# Substitutions in an antibody against a DUF3263 protein

The target is a DUF3263 domain-containing protein from Actinomycetes, and the binder is an antibody Fv. All structures and binding effects here are model predictions, not experimental findings. Residues are numbered sequentially along each chain, rather than by an antibody scheme.

Target: MKVYRRYRNALRARQALDEAVAWRRRSLLRAGFPPDLASDLATDVRLDLHAVLQLVDRGCPPELAIRILEPLPSEMGS

Starting design: VH: QVQLVQSGAEVKKPGSSVKVSCKASGGSIKFSRLSWVRQAPGQGLEWMGGIIPVLDTANYAQKFQGRVTITADESTSTAYMELSSLRSEDTAVYYCARIYKGRRYKLKGQLPPDDIWGQGTTVTVSS VL: QSALTQPASVSASPGQSITISCTGTSSDVSANMLVSWYQQHPGKAPKLLIFDNSKRLSGVSHRFSGSKSGNTASLTISGLQAEDEADYYCASALAVLLYVFGTGTKVTVL

The predicted pose of the binder on its target:
Amino acid sequence: MKVYRRYRNALRARQALDEAVAWRRRSLLRAGFPPDLASDLATDVRLDLHAVLQLVDRGCPPELAIRILEPLPSEMGS
Amino acid sequence: QVQLVQSGAEVKKPGSSVKVSCKASGGSIKFSRLSWVRQAPGQGLEWMGGIIPVLDTANYAQKFQGRVTITADESTSTAYMELSSLRSEDTAVYYCARIYKGRRYKLKGQLPPDDIWGQGTTVTVSS
Amino acid sequence: QSALTQPASVSASPGQSITISCTGTSSDVSANMLVSWYQQHPGKAPKLLIFDNSKRLSGVSHRFSGSKSGNTASLTISGLQAEDEADYYCASALAVLLYVFGTGTKVTVL
């Protein structure tokens, strides 16, 4: 049935998203970000997490990496 | 704190290129967003492009795309702006600067914006 | 095409107040855009006065104030003094590595 297939696909998509956010959050925690900030950053799809982690891996303090790379309010979008 | 010191004035002929340097002292440019801004005589400020040195990531204003190249050398804490195919309209003072862009996230111990501007480099293009 | 339009010049006598407007031409100034204001004296690099539309940088006189309504940002200088004679620019970042300056306003103290 098309109805139950849509339900299973929606459930799989949500599970994949949850796992991606969890992976992003763990990566940020390992890099030294505070827990509340790591949670907010993990869900922000406009933030280039790869670039943030590159900066921190190169010795950039976590807070400074955010100041450099954080998306602007004017970059509104999904 | 960090200071940005630029190379000296240059006189160039049309069709040539100029490469202006910007050296950080009292700190490193490694973890910075650096911009190049020019100002022709009697005219306004014009953003040309910027770079994040440690990521080797540069972007340019559409007007200068194809003529400007912005680079950085982390080992010397120096950024460079090269402008090619010079014309008389490129006569200007060229600044390197660290410019405040805005903040989205609240962070503990936040410091006020810390804009830093080089002293400027005069480039004169004449026949 | 991204531009922030300012009046070319404004003049007033000492002690008066002036307001400099900064208006986006297309979608350059949106409800969420953060505007900065710079002061530039002749032969000098620009100096940041106001950031995030209305926040005054430490050490900047309270005679300077910024505001934003819709697509227009404004810088007001109250109690105009001779040293306020300078060029003023609004500015905003459009992306992490993309920035725009306004057209600039020359302030003359009569």
């Amino acid at each position: 049935m098309k109805v139950y297939r849509r339900y299973r696909n929606a459930l799989r998509a949500r599970q994949a998203l949850d796992e991606a956010v969890a992976w992003r959050r763990r990566s940020l925690l390992r890099a030294g970000f505070p827990p509340d900030l790591a949670s907010d950053l993990a869900t922000d799809v406009r933030l280039d997490l790869h670039a943030v982690l590159q900066l921190v891996d190169r010795g950039c303090p976590p807070e400074l990496a955010i100041r450099i790379l954080e998306p602007l309010p004017s970059e509104m979008g999904s | 704190q960090v200071q940005l010191v630029q190379s000296g004035a240059e006189v160039k002929k049309p069709g040539s290129s100029v490469k202006v340097s910007c050296k950080a002292s009292g700190g490193s440019i490694k973890f910075s967003r650096l911009s190049w801004v020019r100002q022709a005589p009697g005219q306004g400020l014009e953003w040309m492009g910027g770079i994040i040195p440690v990521l080797d990531t540069a972007n340019y204003a559409q007007k200068f795309q194809g003529r400007v190249t912005i680079t950085a050398d982390e080992s010397t804490s120096t950024a460079y702006m090269e402008l090619s195919s010079l014309r008389s309209e490129d006569t200007a003072v060229y600044y390197c600067a660290r410019i405040y862009k805005g903040r989205r996230y609240k962070l503990k111990g936040q410091l006020p914006p810390d804009d830093i501007w080089g002293q400027g480099t005069t480039v004169t293009v004449s026949s | 095409q991204s531009a922030l339009t300012q009046p070319a010049s404004v003049s007033a006598s000492p002690g008066q107040s002036i307001t400099i407007s900064c208006t986006g031409t297309s979608s350059d100034v949106s409800a969420n855009m953060l505007v900065s204001w710079y002061q530039q004296h002749p032969g000098k690099a620009p100096k940041l006065l106001i950031f995030d539309n209305s926040k005054r940088l430490s050490g900047v006189s309270h005679r300077f104030s910024g505001s934003k309504s819709g697509n227009t940002a404004s810088l007001t200088i109250s109690g105009l003094q001779a040293e306020d004679e300078a060029d003023y620019y609004c500015a905003s970042a459009l992306a992490v590595l993309l920035y725009v300056f306004g057209t600039g306003t020359k302030v003359t103290v009569l």

The starting design, our first lead, rests heavy-chain CDR-H1 and CDR-H2 against the largely helical stretch from target Gln54 to Ile68. CDR-H3 hydrogen-bonds to the backbone of target Arg67 and Glu70 and reaches across to target Leu37, Leu41 and Asp44. The light chain meets target Leu69, Leu72 and Pro73.

Round 1. Heavy-chain Arg33→Pro changes a CDR-H1 residue that lies against target Ile68. Predicted binding is on par with that of the current lead, so arginine stays. Proline keeps the contact, and heavy-chain Phe31 and Lys101 gain contacts with target Leu64 and Ile68, respectively. The positive charge appears dispensable here.

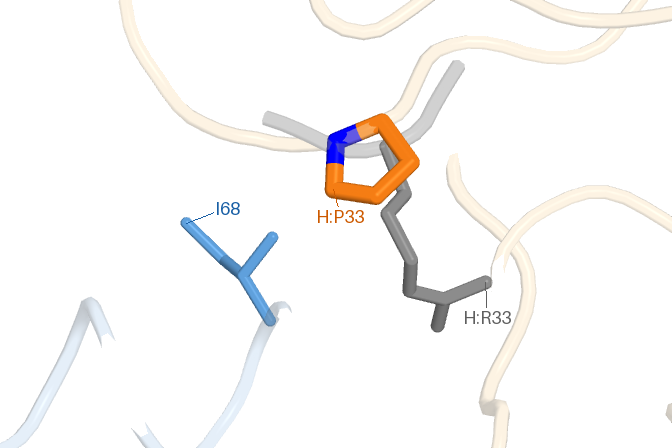
Heavy-chain Arg33→Pro beside target Ile68, with the old side chain in gray, the new one in orange and the target in blue. Here and below, any dashes link polar atoms that lie close in one sampled model; the discussion ignores those that don't recur across predictions.

Round 2. Heavy-chain Lys101→His replaces a CDR-H3 side chain that hydrogen-bonds to the backbone of target Arg67 and Glu70. Introducing it keeps modelled affinity about level, and the lead is unchanged. Histidine only grazes target Leu72, but heavy-chain Arg33 now bonds to the target Arg67 backbone and light-chain Ala95 meets target Glu75, which may compensate.

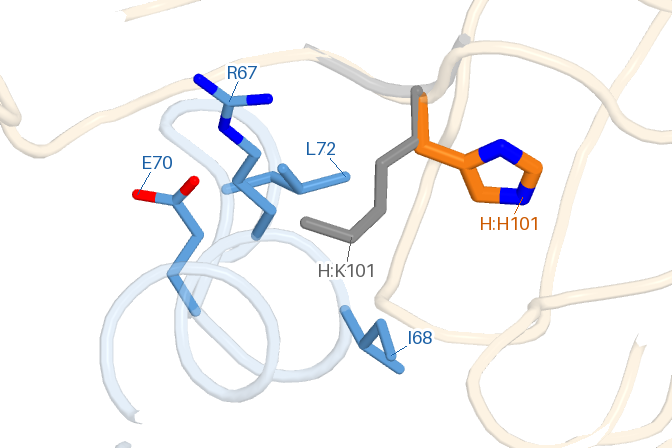
Heavy-chain Lys101→His with target Arg67, Ile68, Glu70 and Leu72.

Round 3. Heavy-chain Arg33→Trp puts a large aromatic side chain at the position touching target Ile68. The prediction is that this is probably a worse binder, and it is dropped. Tryptophan finds no stable contact with the target, perhaps because its rigid rings fit the space poorly. The neighboring heavy-chain contacts of round 1 reappear nonetheless.

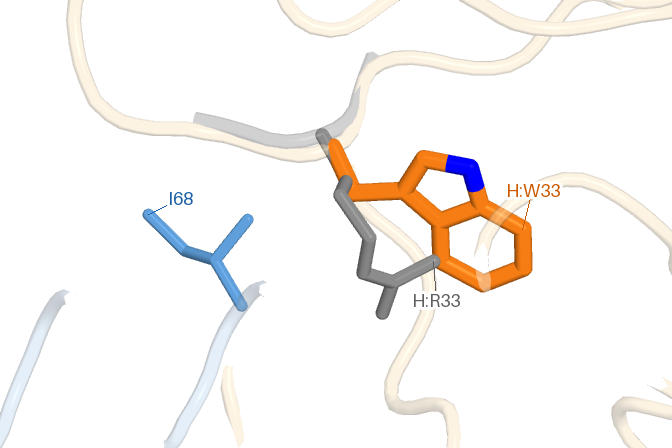
Heavy-chain Arg33→Trp beside target Ile68.

Round 4. Heavy-chain Arg103→Tyr removes a CDR-H3 positive charge that sits against the likewise positive target Arg67. Predicted binding stays put, as does the lead. Tyrosine lies against target Arg67 and Glu70, and heavy-chain Arg104 is no longer close to target Arg46. These like-charge pairings apparently cost little.

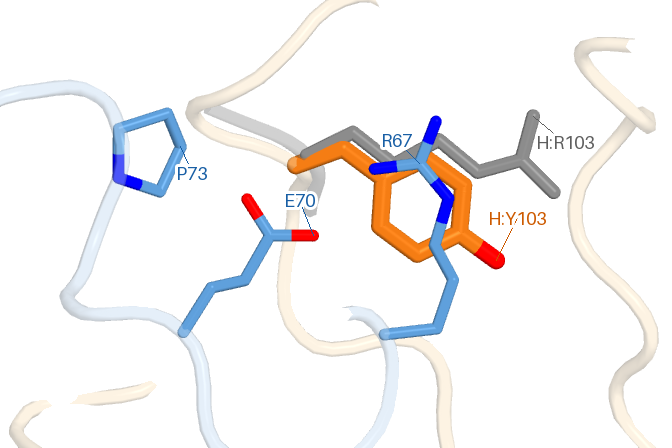
Heavy-chain Arg103→Tyr with target Arg67, Glu70 and Pro73.

Round 5. Heavy-chain Leu55→Ile and Tyr105→Glu come together. The CDR-H2 leucine touches target Gln54 and Leu55, while the CDR-H3 tyrosine covers target Leu37, Leu41, Ile66 and Glu70 and hydrogen-bonds to target Asp44. Computed binding is far worse than that of the current lead. Isoleucine retains only target Gln54, and glutamate holds no lasting contact. Trading a ring for a negative charge near acidic residues is a likely cause, though the pair cannot be separated.

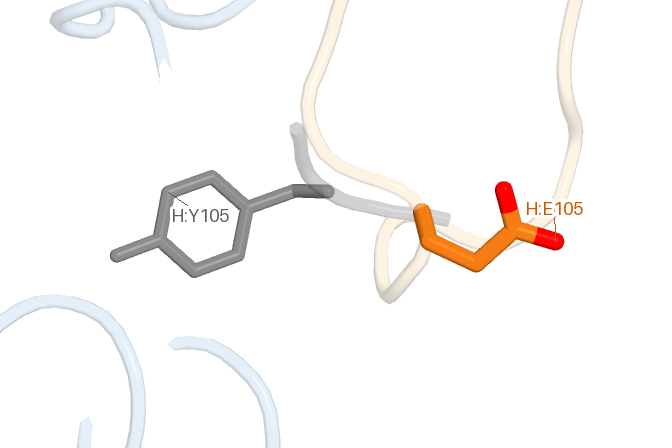
Heavy-chain Tyr105→Glu, with the old binder laid onto the new pose and no target residue near enough to draw.

Round 6. Light-chain Ala93→Ile enlarges a CDR-L3 residue that touches target Leu72. Introducing it lowers predicted affinity, so alanine stays. Isoleucine touches the same leucine, and the contacts do not explain the loss.

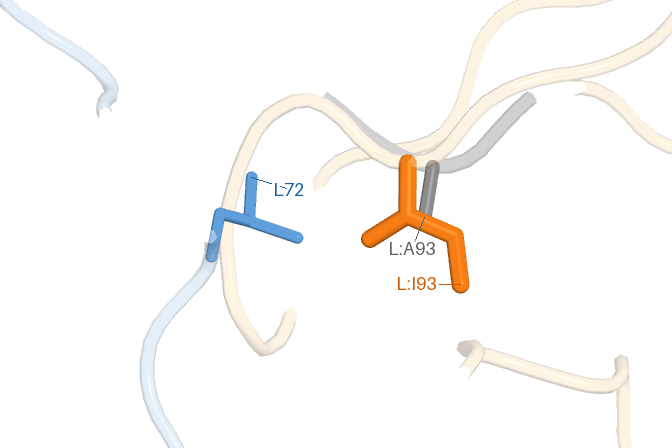
Light-chain Ala93→Ile beside target Leu72.

Round 7. Heavy-chain Arg33→Ile places a branched hydrophobic side chain where arginine meets target Ile68. By prediction this is probably a better binder, and it becomes the current lead. Isoleucine keeps that contact. Heavy-chain Phe31 and Lys101 gain the same contacts as with proline and tryptophan, so those alone cannot explain the improvement. Isoleucine plausibly offers more nonpolar surface than proline without the bulk of tryptophan.

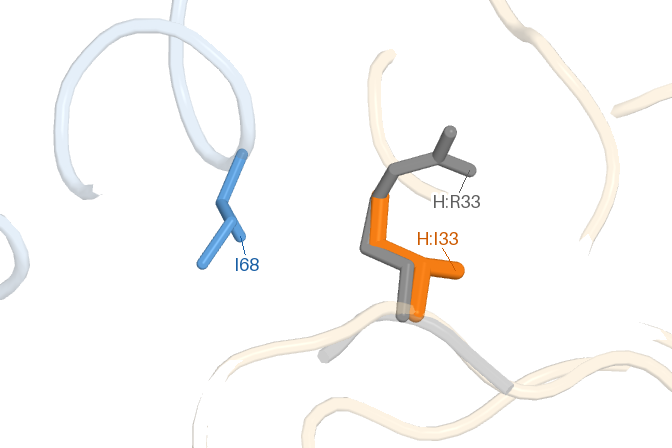
Heavy-chain Arg33→Ile beside target Ile68.

Round 8. Heavy-chain Arg104→Gly and Leu107→His both alter CDR-H3. The arginine forms a salt bridge with target Asp44, and the leucine nestles against target Leu37, Glu63, Ile66 and Arg67. Modelled binding goes down, and neither is kept. Glycine merely brushes target Glu70, as histidine does target Glu63. The lost salt bridge, the lost packing or a more flexible loop could each contribute.

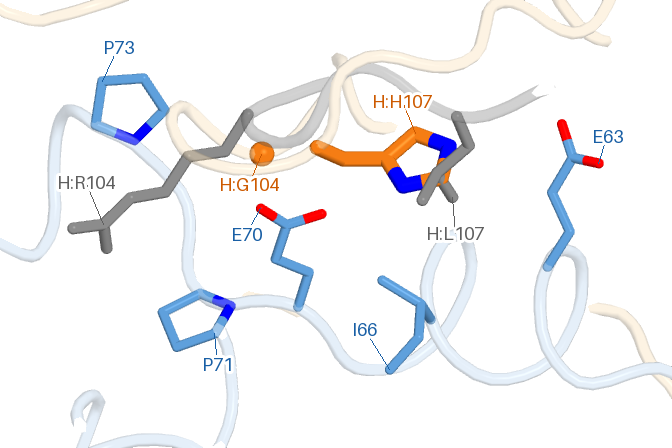
Heavy-chain Arg104→Gly and Leu107→His near target Glu63, Ile66 and Glu70, with the old binder laid onto the new pose.

Round 9. Heavy-chain Phe31→Trp is paired with heavy-chain Leu55→Val. The CDR-H1 phenylalanine sits among target Leu55, Arg58, Gly59, Cys60 and Leu64, and the leucine meets target Gln54 and Leu55. Predicted binding is far worse than that of the current lead, and no reliable pose emerges. Tryptophan may overfill its site or valine may fall short of its partners, but neither is tested alone.

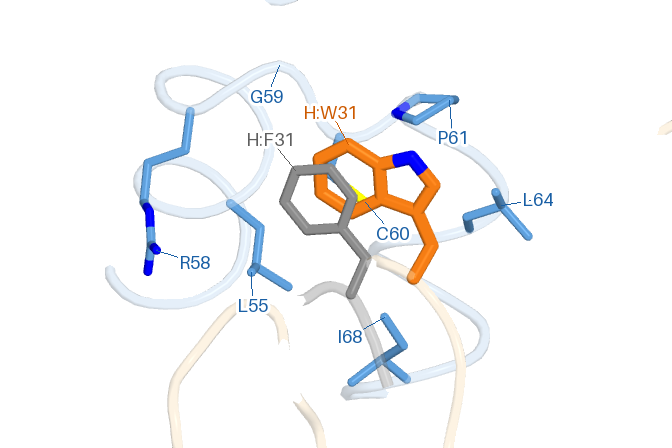
Heavy-chain Phe31→Trp with target residues including Leu55, Arg58, Cys60 and Leu64.

Round 10. Heavy-chain Lys101→Trp replaces the lysine that bonds to the backbone of target Arg67 and Glu70 and, in this lead, lies along target Ile68 and Leu72. Introducing it sharply lowers computed affinity, and it is discarded. The complex cannot be modelled with confidence. Tryptophan may be too bulky to sit so close to the target backbone.

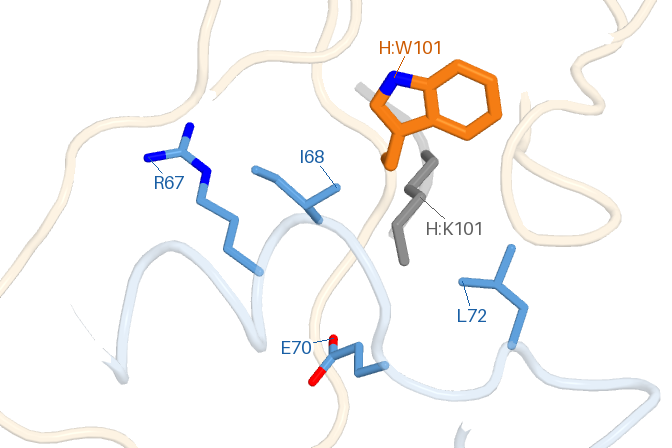
Heavy-chain Lys101→Trp with target Arg67, Ile68, Glu70 and Leu72.

Round 11. Heavy-chain Tyr105→Glu comes with light-chain Val96→Lys. The tyrosine contacts target Leu41, Asp44 and Glu70, and the CDR-L3 valine rests on target Leu69. The model marks this as probably a worse binder, so the lead stands. Glutamate again has no stable partner, and lysine only skims target Leu69 to Leu72 and Glu75. The pose shifts, taking heavy-chain Phe31 off target Leu55, Arg58 and Leu64. Both substitutions put charge where there was packing, and either could be responsible.

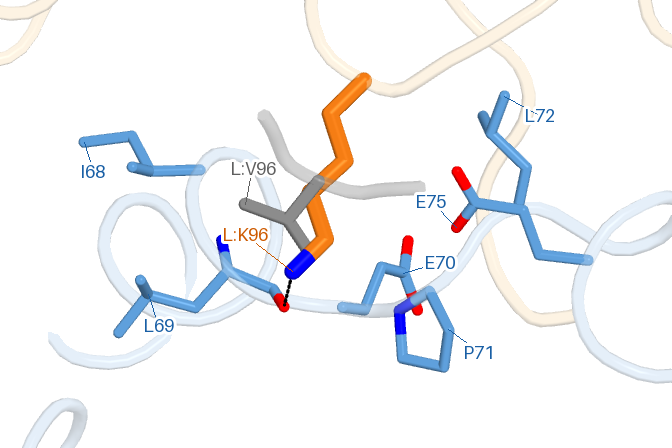
Light-chain Val96→Lys with target Ile68 through Leu72 and Glu75.

Round 12. Heavy-chain Tyr105→Phe removes the hydroxyl from the side chain bonded to target Asp44, while light-chain Asn32→Asp adds a charge in CDR-L1 against target Pro73. Predicted binding goes down, and the pair is dropped. Phenylalanine still covers much the same patch but loses hydrogen bonds to target Asp44 and Arg67, while aspartate keeps the proline contact. The hydroxyl probably matters, although the new charge may share the blame.

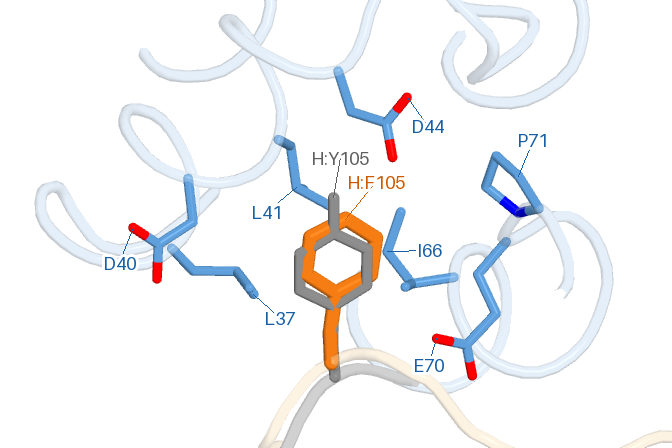
Heavy-chain Tyr105→Phe with target residues including Asp40, Leu41, Asp44 and Glu70.

Round 13. Heavy-chain Leu107→Phe enlarges the residue lying against target Leu37, Glu63, Ile66 and Arg67. Modelled binding is worse than that of the current lead. Phenylalanine keeps those partners and some contacts appear elsewhere, but heavy-chain Phe31 loses target Leu55. The ring may nudge the interface out of place, though the contacts give no clear answer.

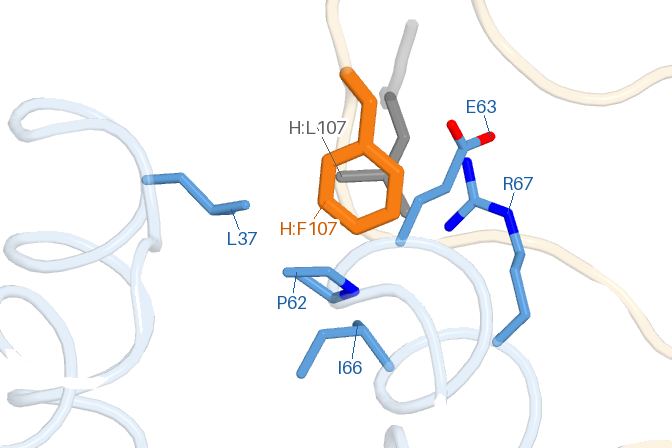
Heavy-chain Leu107→Phe with target Leu37, Pro62, Glu63, Ile66 and Arg67.

Round 14. Heavy-chain Leu55→Arg puts a charge at the position touching target Gln54 and Leu55. Introducing it greatly lowers predicted affinity, so leucine stays. In a shifted pose, arginine bonds to the backbone of target Ile68 and Glu70, touches target Leu69 and forms a salt bridge with target Glu75. Meanwhile heavy-chain Val54 leaves target Arg58, and heavy-chain Lys101 loses its bond to target Arg67. The new polar contacts apparently fail to repay that disruption.

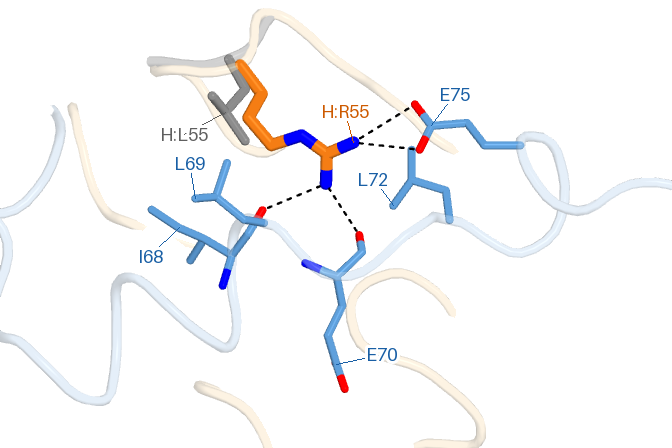
Heavy-chain Leu55→Arg near target Ile68, Leu69, Glu70 and Glu75, with the old binder laid onto the new pose.

Round 15. Heavy-chain Ile52→Tyr changes the CDR-H2 residue resting on target Ile68. The prediction points to a much worse binder, and it is set aside. There is no trustworthy pose to inspect, but the result echoes round 3 and suggests little room for large rings around target Ile68.

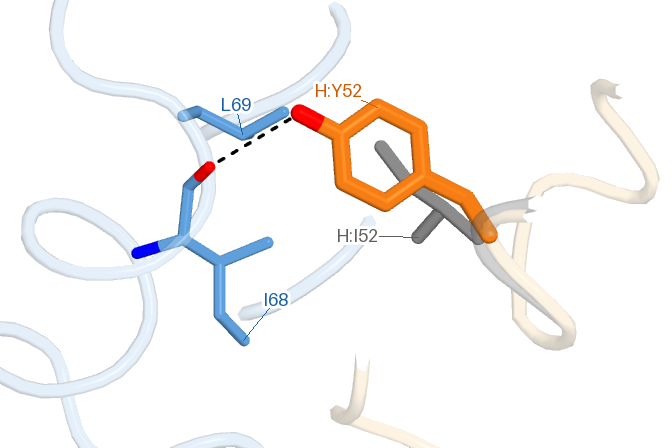
Heavy-chain Ile52→Tyr beside target Ile68 and Leu69.

Round 16. Heavy-chain Val54→Ala comes with light-chain Val29→Ile. The first valine, in CDR-H2, lies against target Leu55 and Arg58, and the second, in CDR-L1, just reaches target Ser74. Predicted binding goes up, and both substitutions join the current lead. Alanine gives up the packing but keeps a backbone hydrogen bond to target Arg58, and isoleucine grazes target Ser74 and Met76. Heavy-chain Leu55 gains target Leu69, hinting that CDR-H2 settles differently, but neither substitution can claim the credit alone.

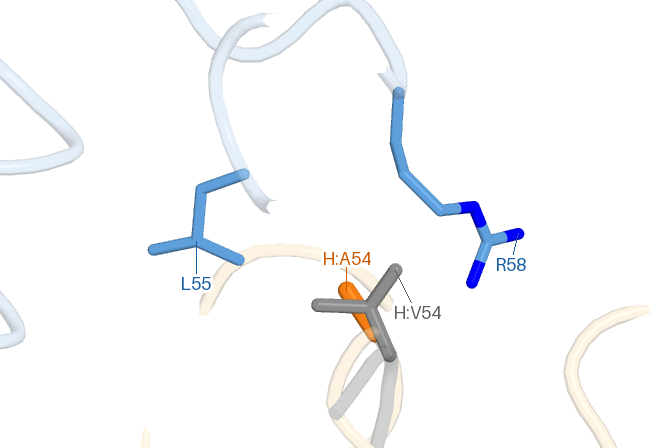
Heavy-chain Val54→Ala beside target Leu55 and Arg58.

Round 17. Heavy-chain Leu55→Asn puts a polar side chain where leucine now touches target Gln54, Leu55 and Leu69. Computed binding is worse than that of the current lead. Asparagine retains only target Leu55. Since the two side chains are similar in size, hydrophobic character is probably what this site rewards.

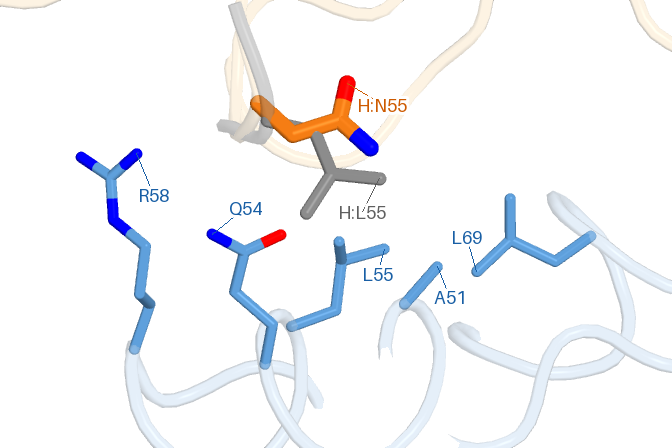
Heavy-chain Leu55→Asn with target Ala51, Gln54, Leu55, Arg58 and Leu69.

Round 18. Heavy-chain Lys101→Gln is paired with light-chain Asn32→Leu. The lysine bonds to the backbone of target Arg67 and Glu70, and the asparagine lightly touches target Pro73 and Ser74. Introducing the pair lowers expected affinity, so the lead is unchanged. Neither new residue holds a contact, and heavy-chain Tyr105 loses target Ile66 and its backbone bond to target Arg67. Losing the lysine's bonds may matter, but histidine is tolerated in round 2, and the light-chain substitution could contribute.

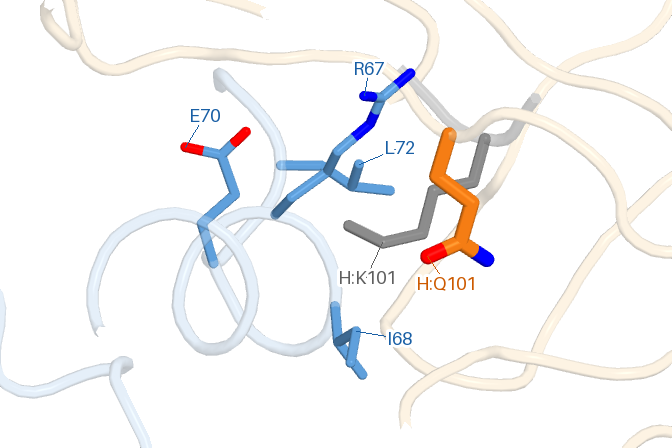
Heavy-chain Lys101→Gln with target Arg67, Ile68, Glu70 and Leu72.

The best design overall is the lead from round 16, carrying heavy-chain Arg33→Ile and Val54→Ala and light-chain Val29→Ile. It is predicted to bind better than the starting design, and its interface is modelled with moderate confidence.

Final design: VH: QVQLVQSGAEVKKPGSSVKVSCKASGGSIKFSILSWVRQAPGQGLEWMGGIIPALDTANYAQKFQGRVTITADESTSTAYMELSSLRSEDTAVYYCARIYKGRRYKLKGQLPPDDIWGQGTTVTVSS VL: QSALTQPASVSASPGQSITISCTGTSSDISANMLVSWYQQHPGKAPKLLIFDNSKRLSGVSHRFSGSKSGNTASLTISGLQAEDEADYYCASALAVLLYVFGTGTKVTVL

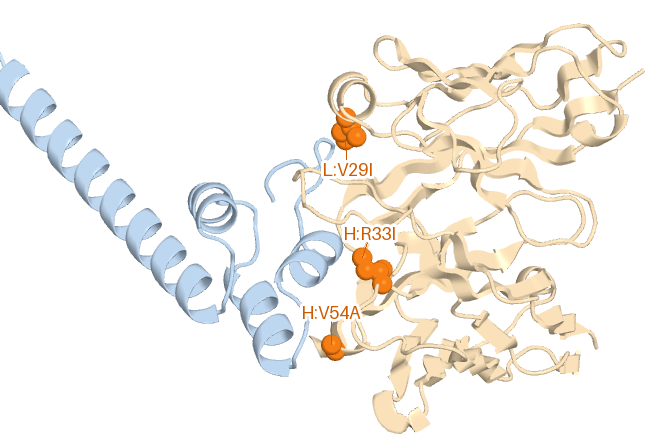
The final complex, with the target in pale blue, the binder in pale orange and side chains that differ from the start as orange spheres.

Against this target, the predictions favor hydrophobic side chains of closely matched size. Isoleucines at heavy-chain positions 33 and 52 suit target Ile68. Heavy-chain Phe31 and Leu55 cover the surface around target Leu55, and heavy-chain Leu107 suits the patch at target Leu37 and Ile66. Heavy-chain Ala54 and light-chain Ile29 are supported only as a pair.

The favored polar contacts cluster in CDR-H3. Heavy-chain Tyr105 combines ring packing with a hydrogen bond to target Asp44, and heavy-chain Arg104 forms a salt bridge with the same aspartate, though both are only ever changed alongside another residue. Heavy-chain Lys101 reaches the target backbone, with histidine a tolerated alternative in the starting design, where heavy-chain position 103 also accepts tyrosine.

The predictions argue against extra bulk: tryptophan at heavy-chain 33 or 101, tyrosine at heavy-chain 52, phenylalanine at heavy-chain 107 and isoleucine at light-chain 93. They also disfavor arginine or asparagine at heavy-chain 55, and both designs with glutamate at heavy-chain 105.